Shaping an antibody Fv against a bacterial antitoxin domain

The target is an antitoxin Xre/MbcA/ParS toxin-binding domain-containing protein from Gammaproteobacteria, and the sequence used here may be a single domain of it. The site spans helices and loops, includes both ends of the chain, and offers a mixture of nonpolar, polar and charged groups.

Target sequence: MDESAWDNFAKLCEAKFAECTFKDELLPLCGNDQKLAAVVYYQNQQSALKWMNKSVPALSNQTPLKSVSTQSTKLKAVLVSMP

Starting antibody Fv: VH: EVQLQQSGAELVKPGASVKISCKASGYTFTSGQMNWVKQSRGKSLEWIGYIVPRIVFANYNQRFKGKATLTVDKSSSTAYIQLNSLTSEDSAVYYCARLDPSYDDYSEYWGQGTSVTVSS VL: DIVMTQTTSSLSASLGDRVTISCRASQDISNDVNWYQQKPDGTVKLLLYYASNLESGVPSRFSGSGSGTDYSLTISNLEPEDIATYYCQQDLEERYTFGGGTKLEIK

Predicted structure:
């Protein structure tokens, strides 16, 4: 169920992600997870690399970069909830 | 001003179902997540689950799977919890709470609570 | 699940006192703890998040501290409106758990 909803949201983000000019920099920050990178880009656009390195209160004041490995489910919940 | 207005108290019989509403105002409803929390008399707060209105994604505490169903109506900015097959153990106050996961701020707002009494 | 323990279930203090409420986690939660106030009428408010960050609109007489498994909420210069039950809650893992609560009464 959770994985299905995530996959559906990630599909909505794929068209926009195809336009990303810095995939080679973003993918490693997202653990080479294509879906995660697509969602991060969709939500943050040109600020995606900066956002991955910024402490986020909703992520227990961790960076999204660190959250990829330490709290990936919370990271995904934050991403789908962003304005 | 973020406000969460919950529906009124319910007195219901065992075996019935009840649906509690949480009407949101003062923010973009599709932003954030809506949590539901149970508090039985003489007990602590117990997390039920949350729903993300943007994609209608619900995540439940395993203990409440089959008991609780979380839904939203985006057109009315309202979140719902339905409780099925009620027993006396379901008698409690139920709260909705909205988490705003803004990356610069952290904020959380609670509804006033809805009392459910299951009487035989 | 991460168990949050508040060993003091109720506490009496005088106006103007400094009060400390303790909370212990069953494992290291890396400061990912929130504190809530529940007034006698049932109203619930977030006071502190990430152990020590004060929520907007919360008086500065509330403060939080701790690390690892041990955390505390301190209320300085106790006021009548501080009559409430205080809960800690871990926010490290998605299945959030609350402490049993500490009821604060004014003598």
């Amino acid at each position: 169920m959770d994985e299905s909803a995530w996959d559906n949201f990630a599909k909505l983000c794929e068209a926009k992600f195809a336009e990303c000019t810095f995939k080679d920099e973003l993918l490693p920050l997202c653990g080479n997870d294509q879906k995660l990178a697509a969602v991060v880009y969709y939500q943050n656009q040109q600020s995606a690399l900066k956002w991955m390195n910024k402490s986020v209160p909703a992520l227990s004041n961790q960076t999204p970069l660190k959250s990829v490995s330490t709290q990936s489910t919370k990271l995904k919940a934050v991403l789908v909830s962003m304005p | 001003e973020v406000q969460l207005q919950q529906s009124g108290a319910e007195l219901v019989k065992p075996g019935a179902s009840v649906k509690i509403s949480c009407k949101a105002s003062g923010y973009t409803f599709t932003s954030g997540q809506m949590n539901w929390v149970k508090q039985s008399r003489g007990k602590s707060l117990e997390w039920i689950g949350y729903i993300v209105p943007r994609i209608v994604f619900a995540n439940y505490n395993q203990r409440f799977k089959g008991k609780a169903t979380l839904t939203v109506d985006k057109s009315s900015s309202t979140a719902y919890i339905q409780l099925n097959s009620l027993t006396s153990e379901d008698s409690a106050v139920y709260y909705c709470a909205r988490l705003d996961p803004s990356y610069d701020d952290y904020s959380e707002y609670w509804g006033q609570g809805t009392s459910v009494t299951v009487s035989s | 699940d991460i168990v949050m323990t508040q060993t003091t279930s109720s506490l009496s203090a005088s106006l103007g006192d400094r009060v400390t409420i303790s909370c212990r986690a069953s494992q290291d939660i890396s400061n990912d703890v929130n504190w809530y106030q529940q007034k006698p009428d049932g109203t619930v408010k977030l006071l502190l998040y990430y152990a020590s960050n004060l929520e907007s609109g919360v008086p500065s007489r509330f403060s939080g501290s701790g690390s690892g498994t041990d955390y505390s909420l301190t209320i300085s210069n106790l006021e009548p409106e501080d009559i409430a039950t205080y809960y800690c809650q871990q926010d490290l893992e998605e299945r959030y758990t609350f402490g049993g609560g500490t009821k604060l009464e004014i003598k």

All structures and binding effects described here are computed predictions, not laboratory results. Binder residues carry HC or LC for the heavy or light chain, residues without a chain label belong to the target, and numbering is sequential along each chain. Each candidate is made from, and compared with, the best design so far.

The first candidate changes HC glycine 32 to alanine, HC phenylalanine 57 to tyrosine and HC aspartate 104 to threonine, one in each heavy-chain binding loop, or CDR. The starting design cannot be placed reliably on the target, so its contacts are unknown. The candidate is predicted to bind more weakly and is dropped. Its placement is also uncertain, leaving the loss unexplained.

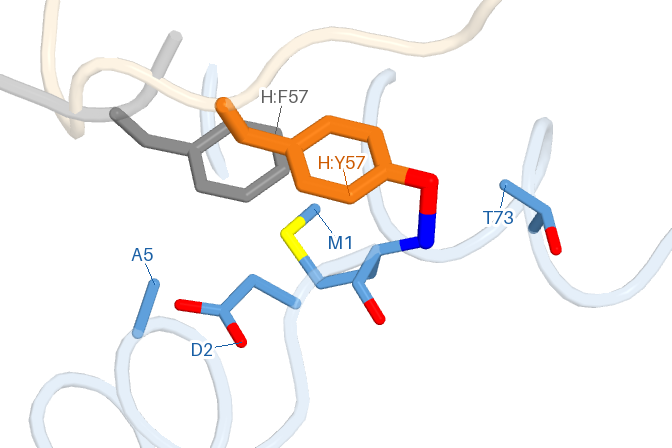
HC phenylalanine 57 to tyrosine, with the old side chain gray, the new one orange, and target Met1, Asp2, Ala5 and Thr73 blue. In every panel, a dashed line is a polar contact in that particular model; the description keeps to bonds found in a majority of the models.

The next candidate changes HC glycine 32 to asparagine in CDR-H1 and HC arginine 54 to serine in CDR-H2. It too is predicted to bind more weakly. Losing glycine's flexibility or arginine's reach could matter, but there are no dependable contacts to check.

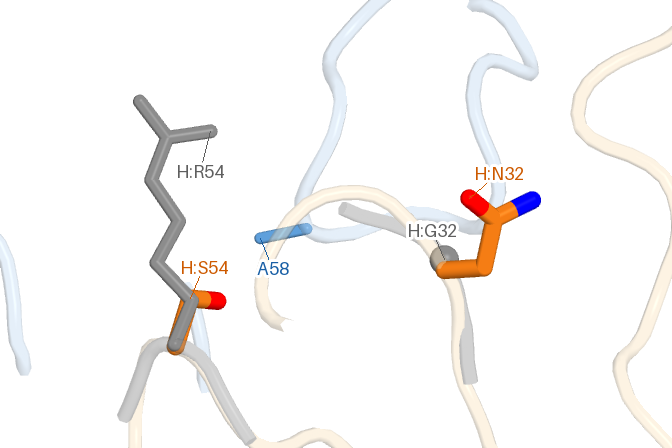
HC arginine 54 to serine and HC glycine 32 to asparagine, with target Ala58 and the old binder laid onto the new pose.

Changing HC arginine 54 to tyrosine and HC phenylalanine 57 to asparagine removes a charge and relocates an aromatic ring within CDR-H2. The result is predicted to bind more weakly, with no settled binding geometry to show why.

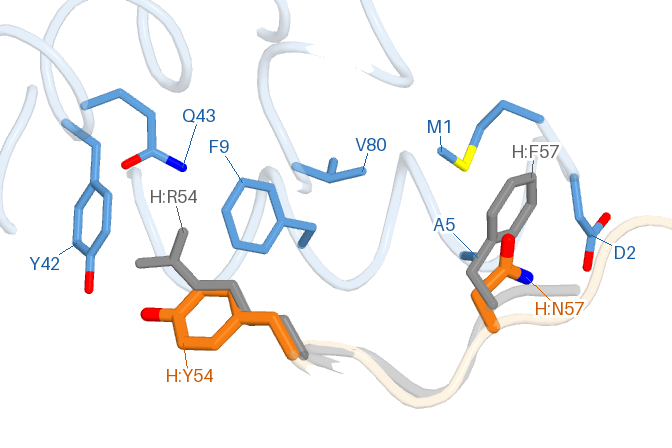
HC arginine 54 to tyrosine and HC phenylalanine 57 to asparagine, with target residues including Met1, Phe9 and Val80.

In CDR-L3, LC glutamate 94 to glutamine removes a negative charge while keeping the side chain's size. This candidate is predicted to bind more weakly. The charge may be useful, although no partner can be assigned to it.

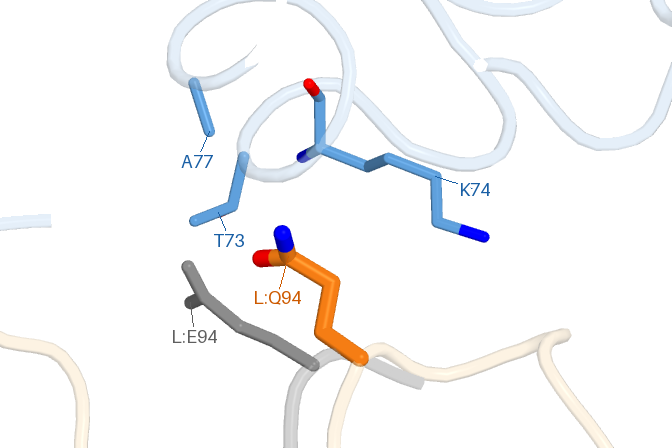
LC glutamate 94 to glutamine, with target Thr73, Lys74 and Ala77.

HC phenylalanine 57 to tyrosine now comes alone, adding a hydroxyl to the ring. Predicted binding is about the same, and the change is not kept. This suggests that the first candidate's loss involves its other changes.

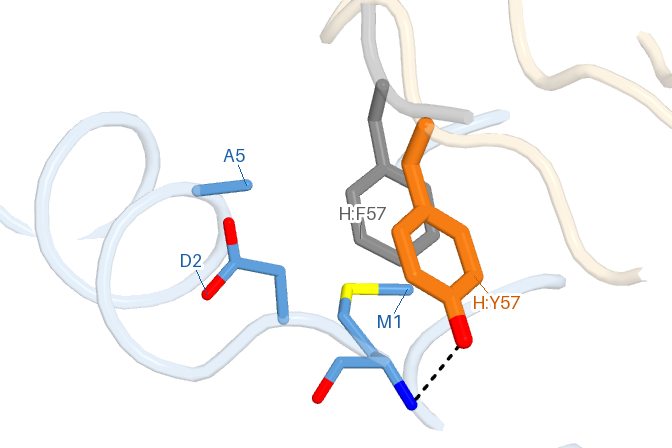
HC phenylalanine 57 to tyrosine, with target Met1, Asp2 and Ala5.

HC aspartate 104 to asparagine removes a negative charge from CDR-H3, while LC tyrosine 50 to aspartate puts one in place of a CDR-L2 ring. With both, the Fv is predicted to bind more weakly. Its placement remains unreliable, and neither change can be singled out.

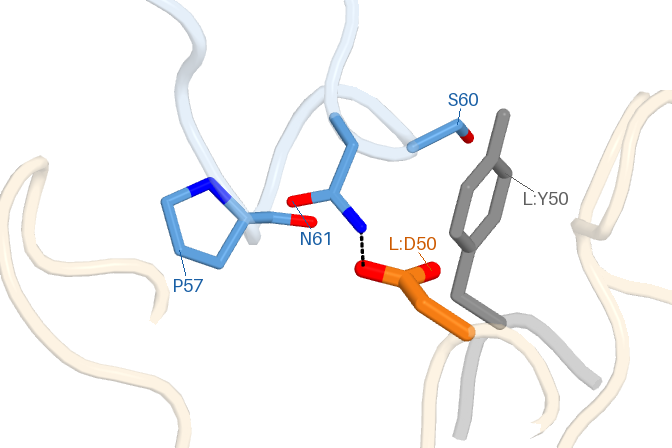
LC tyrosine 50 to aspartate, with target Pro57, Ser60 and Asn61.

Another candidate pairs HC phenylalanine 57 to tyrosine with HC alanine 58 to histidine, making CDR-H2 bulkier and more polar. It is predicted to bind about as tightly as the starting design, which stays the best design so far.

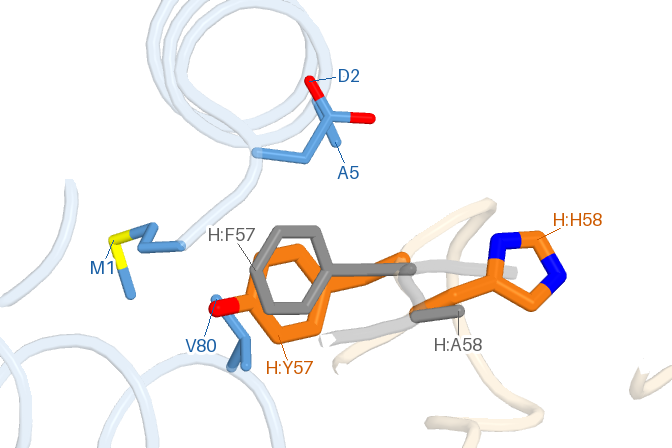
HC phenylalanine 57 to tyrosine and HC alanine 58 to histidine, with target Met1, Asp2, Ala5 and Val80.

In the same loop, HC valine 52 to phenylalanine enlarges a nonpolar side chain whose contacts are unknown. The candidate is predicted to bind more tightly and becomes the best design so far. The Fv now has a credible placement, with HC Phe52 against target Met1, Ala77 and Val80. The ring probably fills a hydrophobic patch that valine is too short to cover.

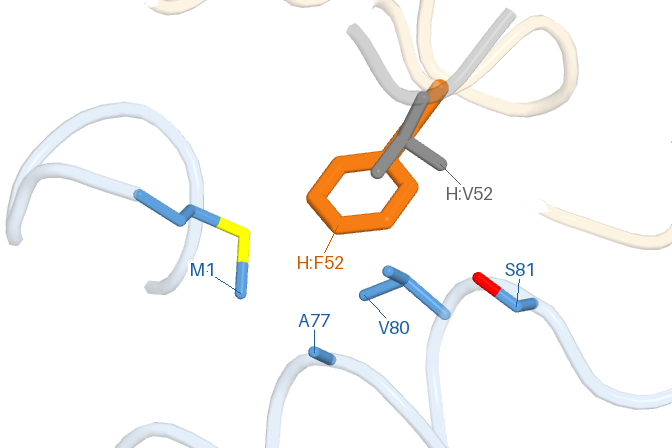
HC valine 52 to phenylalanine, with target Met1, Ala77, Val80 and Ser81.

Next come LC tyrosine 50 to phenylalanine and LC asparagine 53 to threonine in CDR-L2, where the tyrosine rests on target Ser60 and the asparagine grazes Asn61. Predicted binding is essentially unchanged, and neither is kept. LC Phe50 lies against Ser60 and Asn61, LC Thr53 still only grazes Asn61, and LC Tyr49 meets Pro57. These extra contacts apparently bring little net benefit.

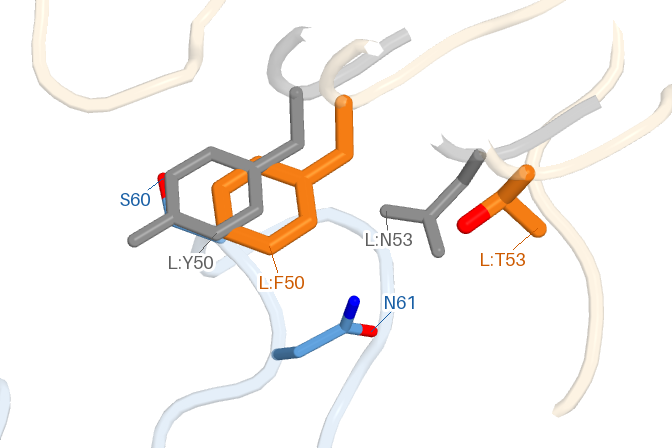
LC tyrosine 50 to phenylalanine and LC asparagine 53 to threonine, with target Ser60 and Asn61.

In CDR-H3, HC tyrosine 103 to arginine replaces a ring lying against target Trp51 and Lys54. This design is predicted to bind more tightly, and the change is carried forward. HC Arg103 hydrogen-bonds to Asn44 and the backbone of Gln43 while contacting Trp51 and Met82; elsewhere, LC Tyr49 settles on Pro57. Arginine likely suits this mixed surface because its long stem preserves packing while its tip donates hydrogen bonds.

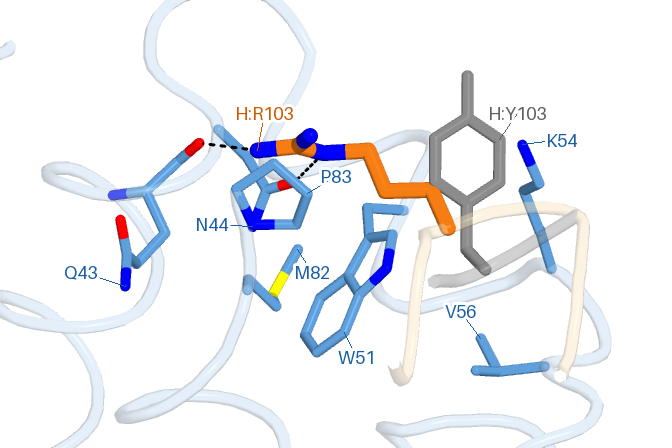
HC tyrosine 103 to arginine, with target residues including Gln43, Asn44, Trp51 and Met82.

The following candidate changes HC tyrosine 50 to alanine and HC phenylalanine 57 to arginine in CDR-H2. The tyrosine hydrogen-bonds to the backbone of target Met1, and the phenylalanine covers Met1, Asp2 and Ala5. The candidate is predicted to bind more weakly and is set aside. HC Arg57 forms a salt bridge with Asp2 and touches Ala5, but HC Ala50 makes no lasting contact. Losing both contacts with Met1 plausibly outweighs the new charge pair.

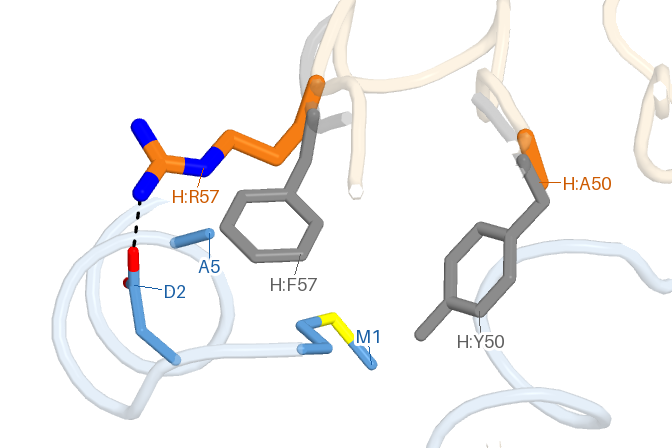
HC phenylalanine 57 to arginine and HC tyrosine 50 to alanine, with target Met1, Asp2 and Ala5.

LC tyrosine 49 to serine alters a framework residue that rests on target Pro57. The Fv is then predicted to bind more weakly, so tyrosine stays. Serine has no steady contact, though LC Tyr50 gains a hydrogen bond to the Ser60 backbone. Aromatic rings stack well against proline, and losing this ring is the likely cost.

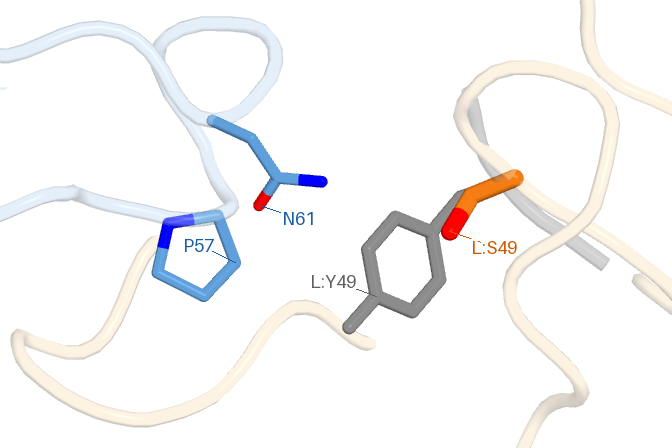
LC tyrosine 49 to serine, with target Pro57 and Asn61.

Three changes arrive together: HC phenylalanine 52 to tryptophan, HC arginine 103 to glutamine and, in CDR-L1, LC aspartate 32 to glutamate. Beforehand, HC Phe52 touches target Met1, Ala77, Val80 and Ser81, HC Arg103 bonds to Gln43 and Asn44, and LC Asp32 has a hydrogen bond to Ser60 and a salt bridge with Lys74. The candidate is predicted to bind far more weakly and is discarded. It can no longer be placed reliably, perhaps because three anchoring points are disturbed at once, but their shares in the loss are unknown.

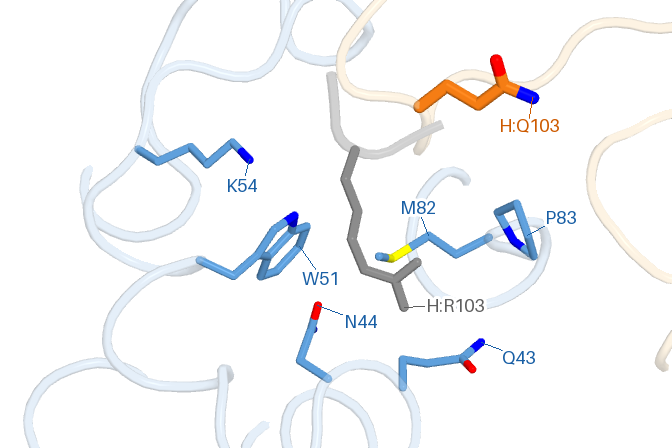
HC arginine 103 to glutamine, with the variant laid onto the earlier design's pose and target residues including Gln43, Asn44 and Trp51.

Another combination is HC tyrosine 50 to valine, HC isoleucine 55 to tyrosine and HC aspartate 105 to glutamate. The old residues respectively bond to the target's Met1 backbone, sit against Phe9 and Val80, and brush Pro57. This design is predicted to bind more weakly and is not kept. HC Val50 loses Met1, HC Tyr55 keeps Phe9 but trades Val80 for Leu12, and HC Glu105 still brushes Pro57. Nearby, HC Arg54 loses Phe9 and its hydrogen bond to the Val80 backbone, and HC Phe57 loses Asp2. New contacts from HC Gln33 to Ser81 and HC Arg54 to Pro83 apparently cannot offset this disturbance of CDR-H2.

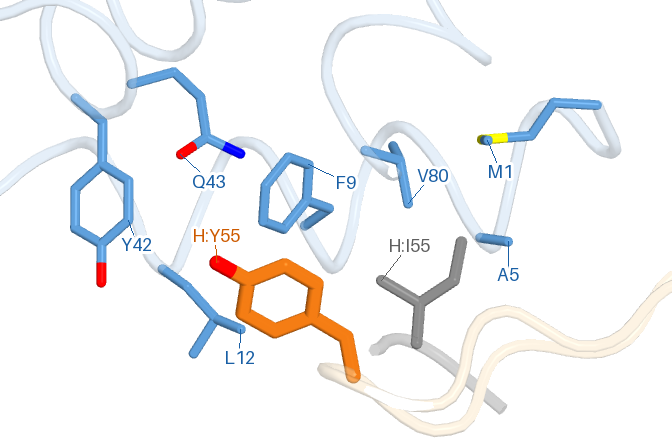
HC isoleucine 55 to tyrosine, with target residues including Phe9, Leu12 and Val80.

HC phenylalanine 52 to methionine and HC phenylalanine 57 to aspartate replace two rings, the first on target Met1, Ala77, Val80 and Ser81, the second on Met1, Asp2 and Ala5. The resulting Fv is predicted to bind more tightly, and both changes go forward. HC Met52 keeps all those partners except Ser81, and HC Asp57 hydrogen-bonds to the Asp2 backbone. That bond may help, but the two aspartates bring like charges close together and LC Tyr49 loses Pro57, so the contacts do not fully explain the gain.

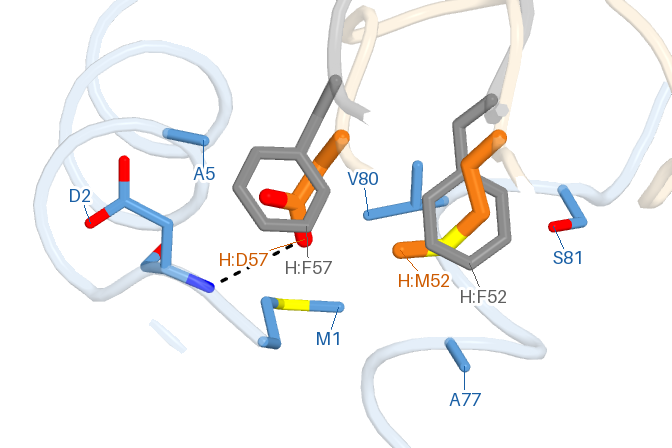
HC phenylalanine 52 to methionine and HC phenylalanine 57 to aspartate, with target residues including Met1, Asp2, Ala77 and Val80.

The next candidate changes HC threonine 30 to isoleucine in CDR-H1, HC methionine 52 back to phenylalanine, and HC aspartate 100 to valine in CDR-H3. Of the old residues, only the methionine has steady contacts, with target Met1, Ala77 and Val80. The candidate is predicted to bind more tightly, and all three changes are kept. HC Phe52 holds the same partners, HC Ile30 grazes Val80, and HC Val100 meets Pro83. HC Asp57 adds contacts with Met1 and Ala5, while LC Tyr49 regains Pro57 as HC Tyr106 leaves it. Broader nonpolar contact near the target's C terminus is a plausible reason, though no single change can take the credit.

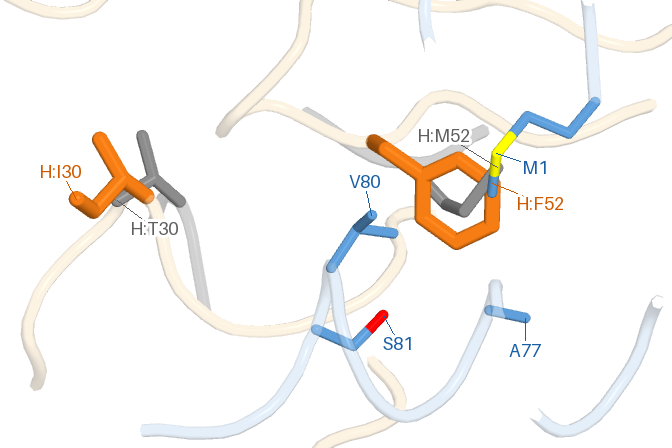
HC methionine 52 to phenylalanine and HC threonine 30 to isoleucine, with target Met1, Ala77, Val80 and Ser81.

This design is the best overall. It is predicted to bind far more tightly than the start, with a confidently modelled interface. It carries HC Ile30, HC Phe52, HC Asp57, HC Val100 and HC Arg103, and its light chain is unchanged.

Final design: VH: EVQLQQSGAELVKPGASVKISCKASGYTFISGQMNWVKQSRGKSLEWIGYIFPRIVDANYNQRFKGKATLTVDKSSSTAYIQLNSLTSEDSAVYYCARLVPSRDDYSEYWGQGTSVTVSS VL: DIVMTQTTSSLSASLGDRVTISCRASQDISNDVNWYQQKPDGTVKLLLYYASNLESGVPSRFSGSGSGTDYSLTISNLEPEDIATYYCQQDLEERYTFGGGTKLEIK

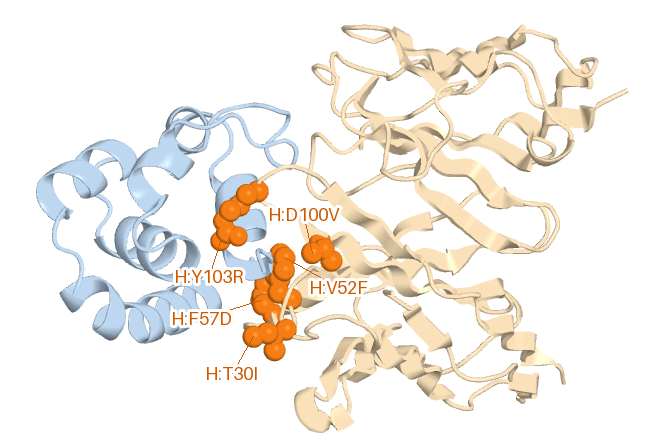
The whole final complex, with the target pale blue, the binder pale orange and the side chains that differ from the start as orange spheres.

Against this target, the predictions most clearly favor a sizeable nonpolar side chain at HC 52, phenylalanine or possibly methionine, over target Met1, Ala77 and Val80, and arginine at HC 103 to combine packing on Trp51 with hydrogen bonds to Gln43 and Asn44. Nonpolar residues at HC 30 and HC 100 and aspartate at HC 57 are favored too, but only on the evidence of combined changes.

Around these, the modelled interface rests on HC Arg54 and HC Ile55 against Phe9 and Val80, a backbone hydrogen bond from HC Gly32 to Ser81, aromatic rings at LC 49 and LC 50 along the target's Pro57 to Asn61 loop, and acids at HC 104 and LC 32 paired with Lys54 and Lys74. The predictions disfavor serine at LC 49, glutamine at LC 94, and combinations that shrink HC Tyr50, replace HC Arg54 or alter several anchors at once. They also caution against choosing by charge alone: beside target Asp2, the candidate with a salt bridge is predicted to bind more weakly, and the one with a like charge more tightly.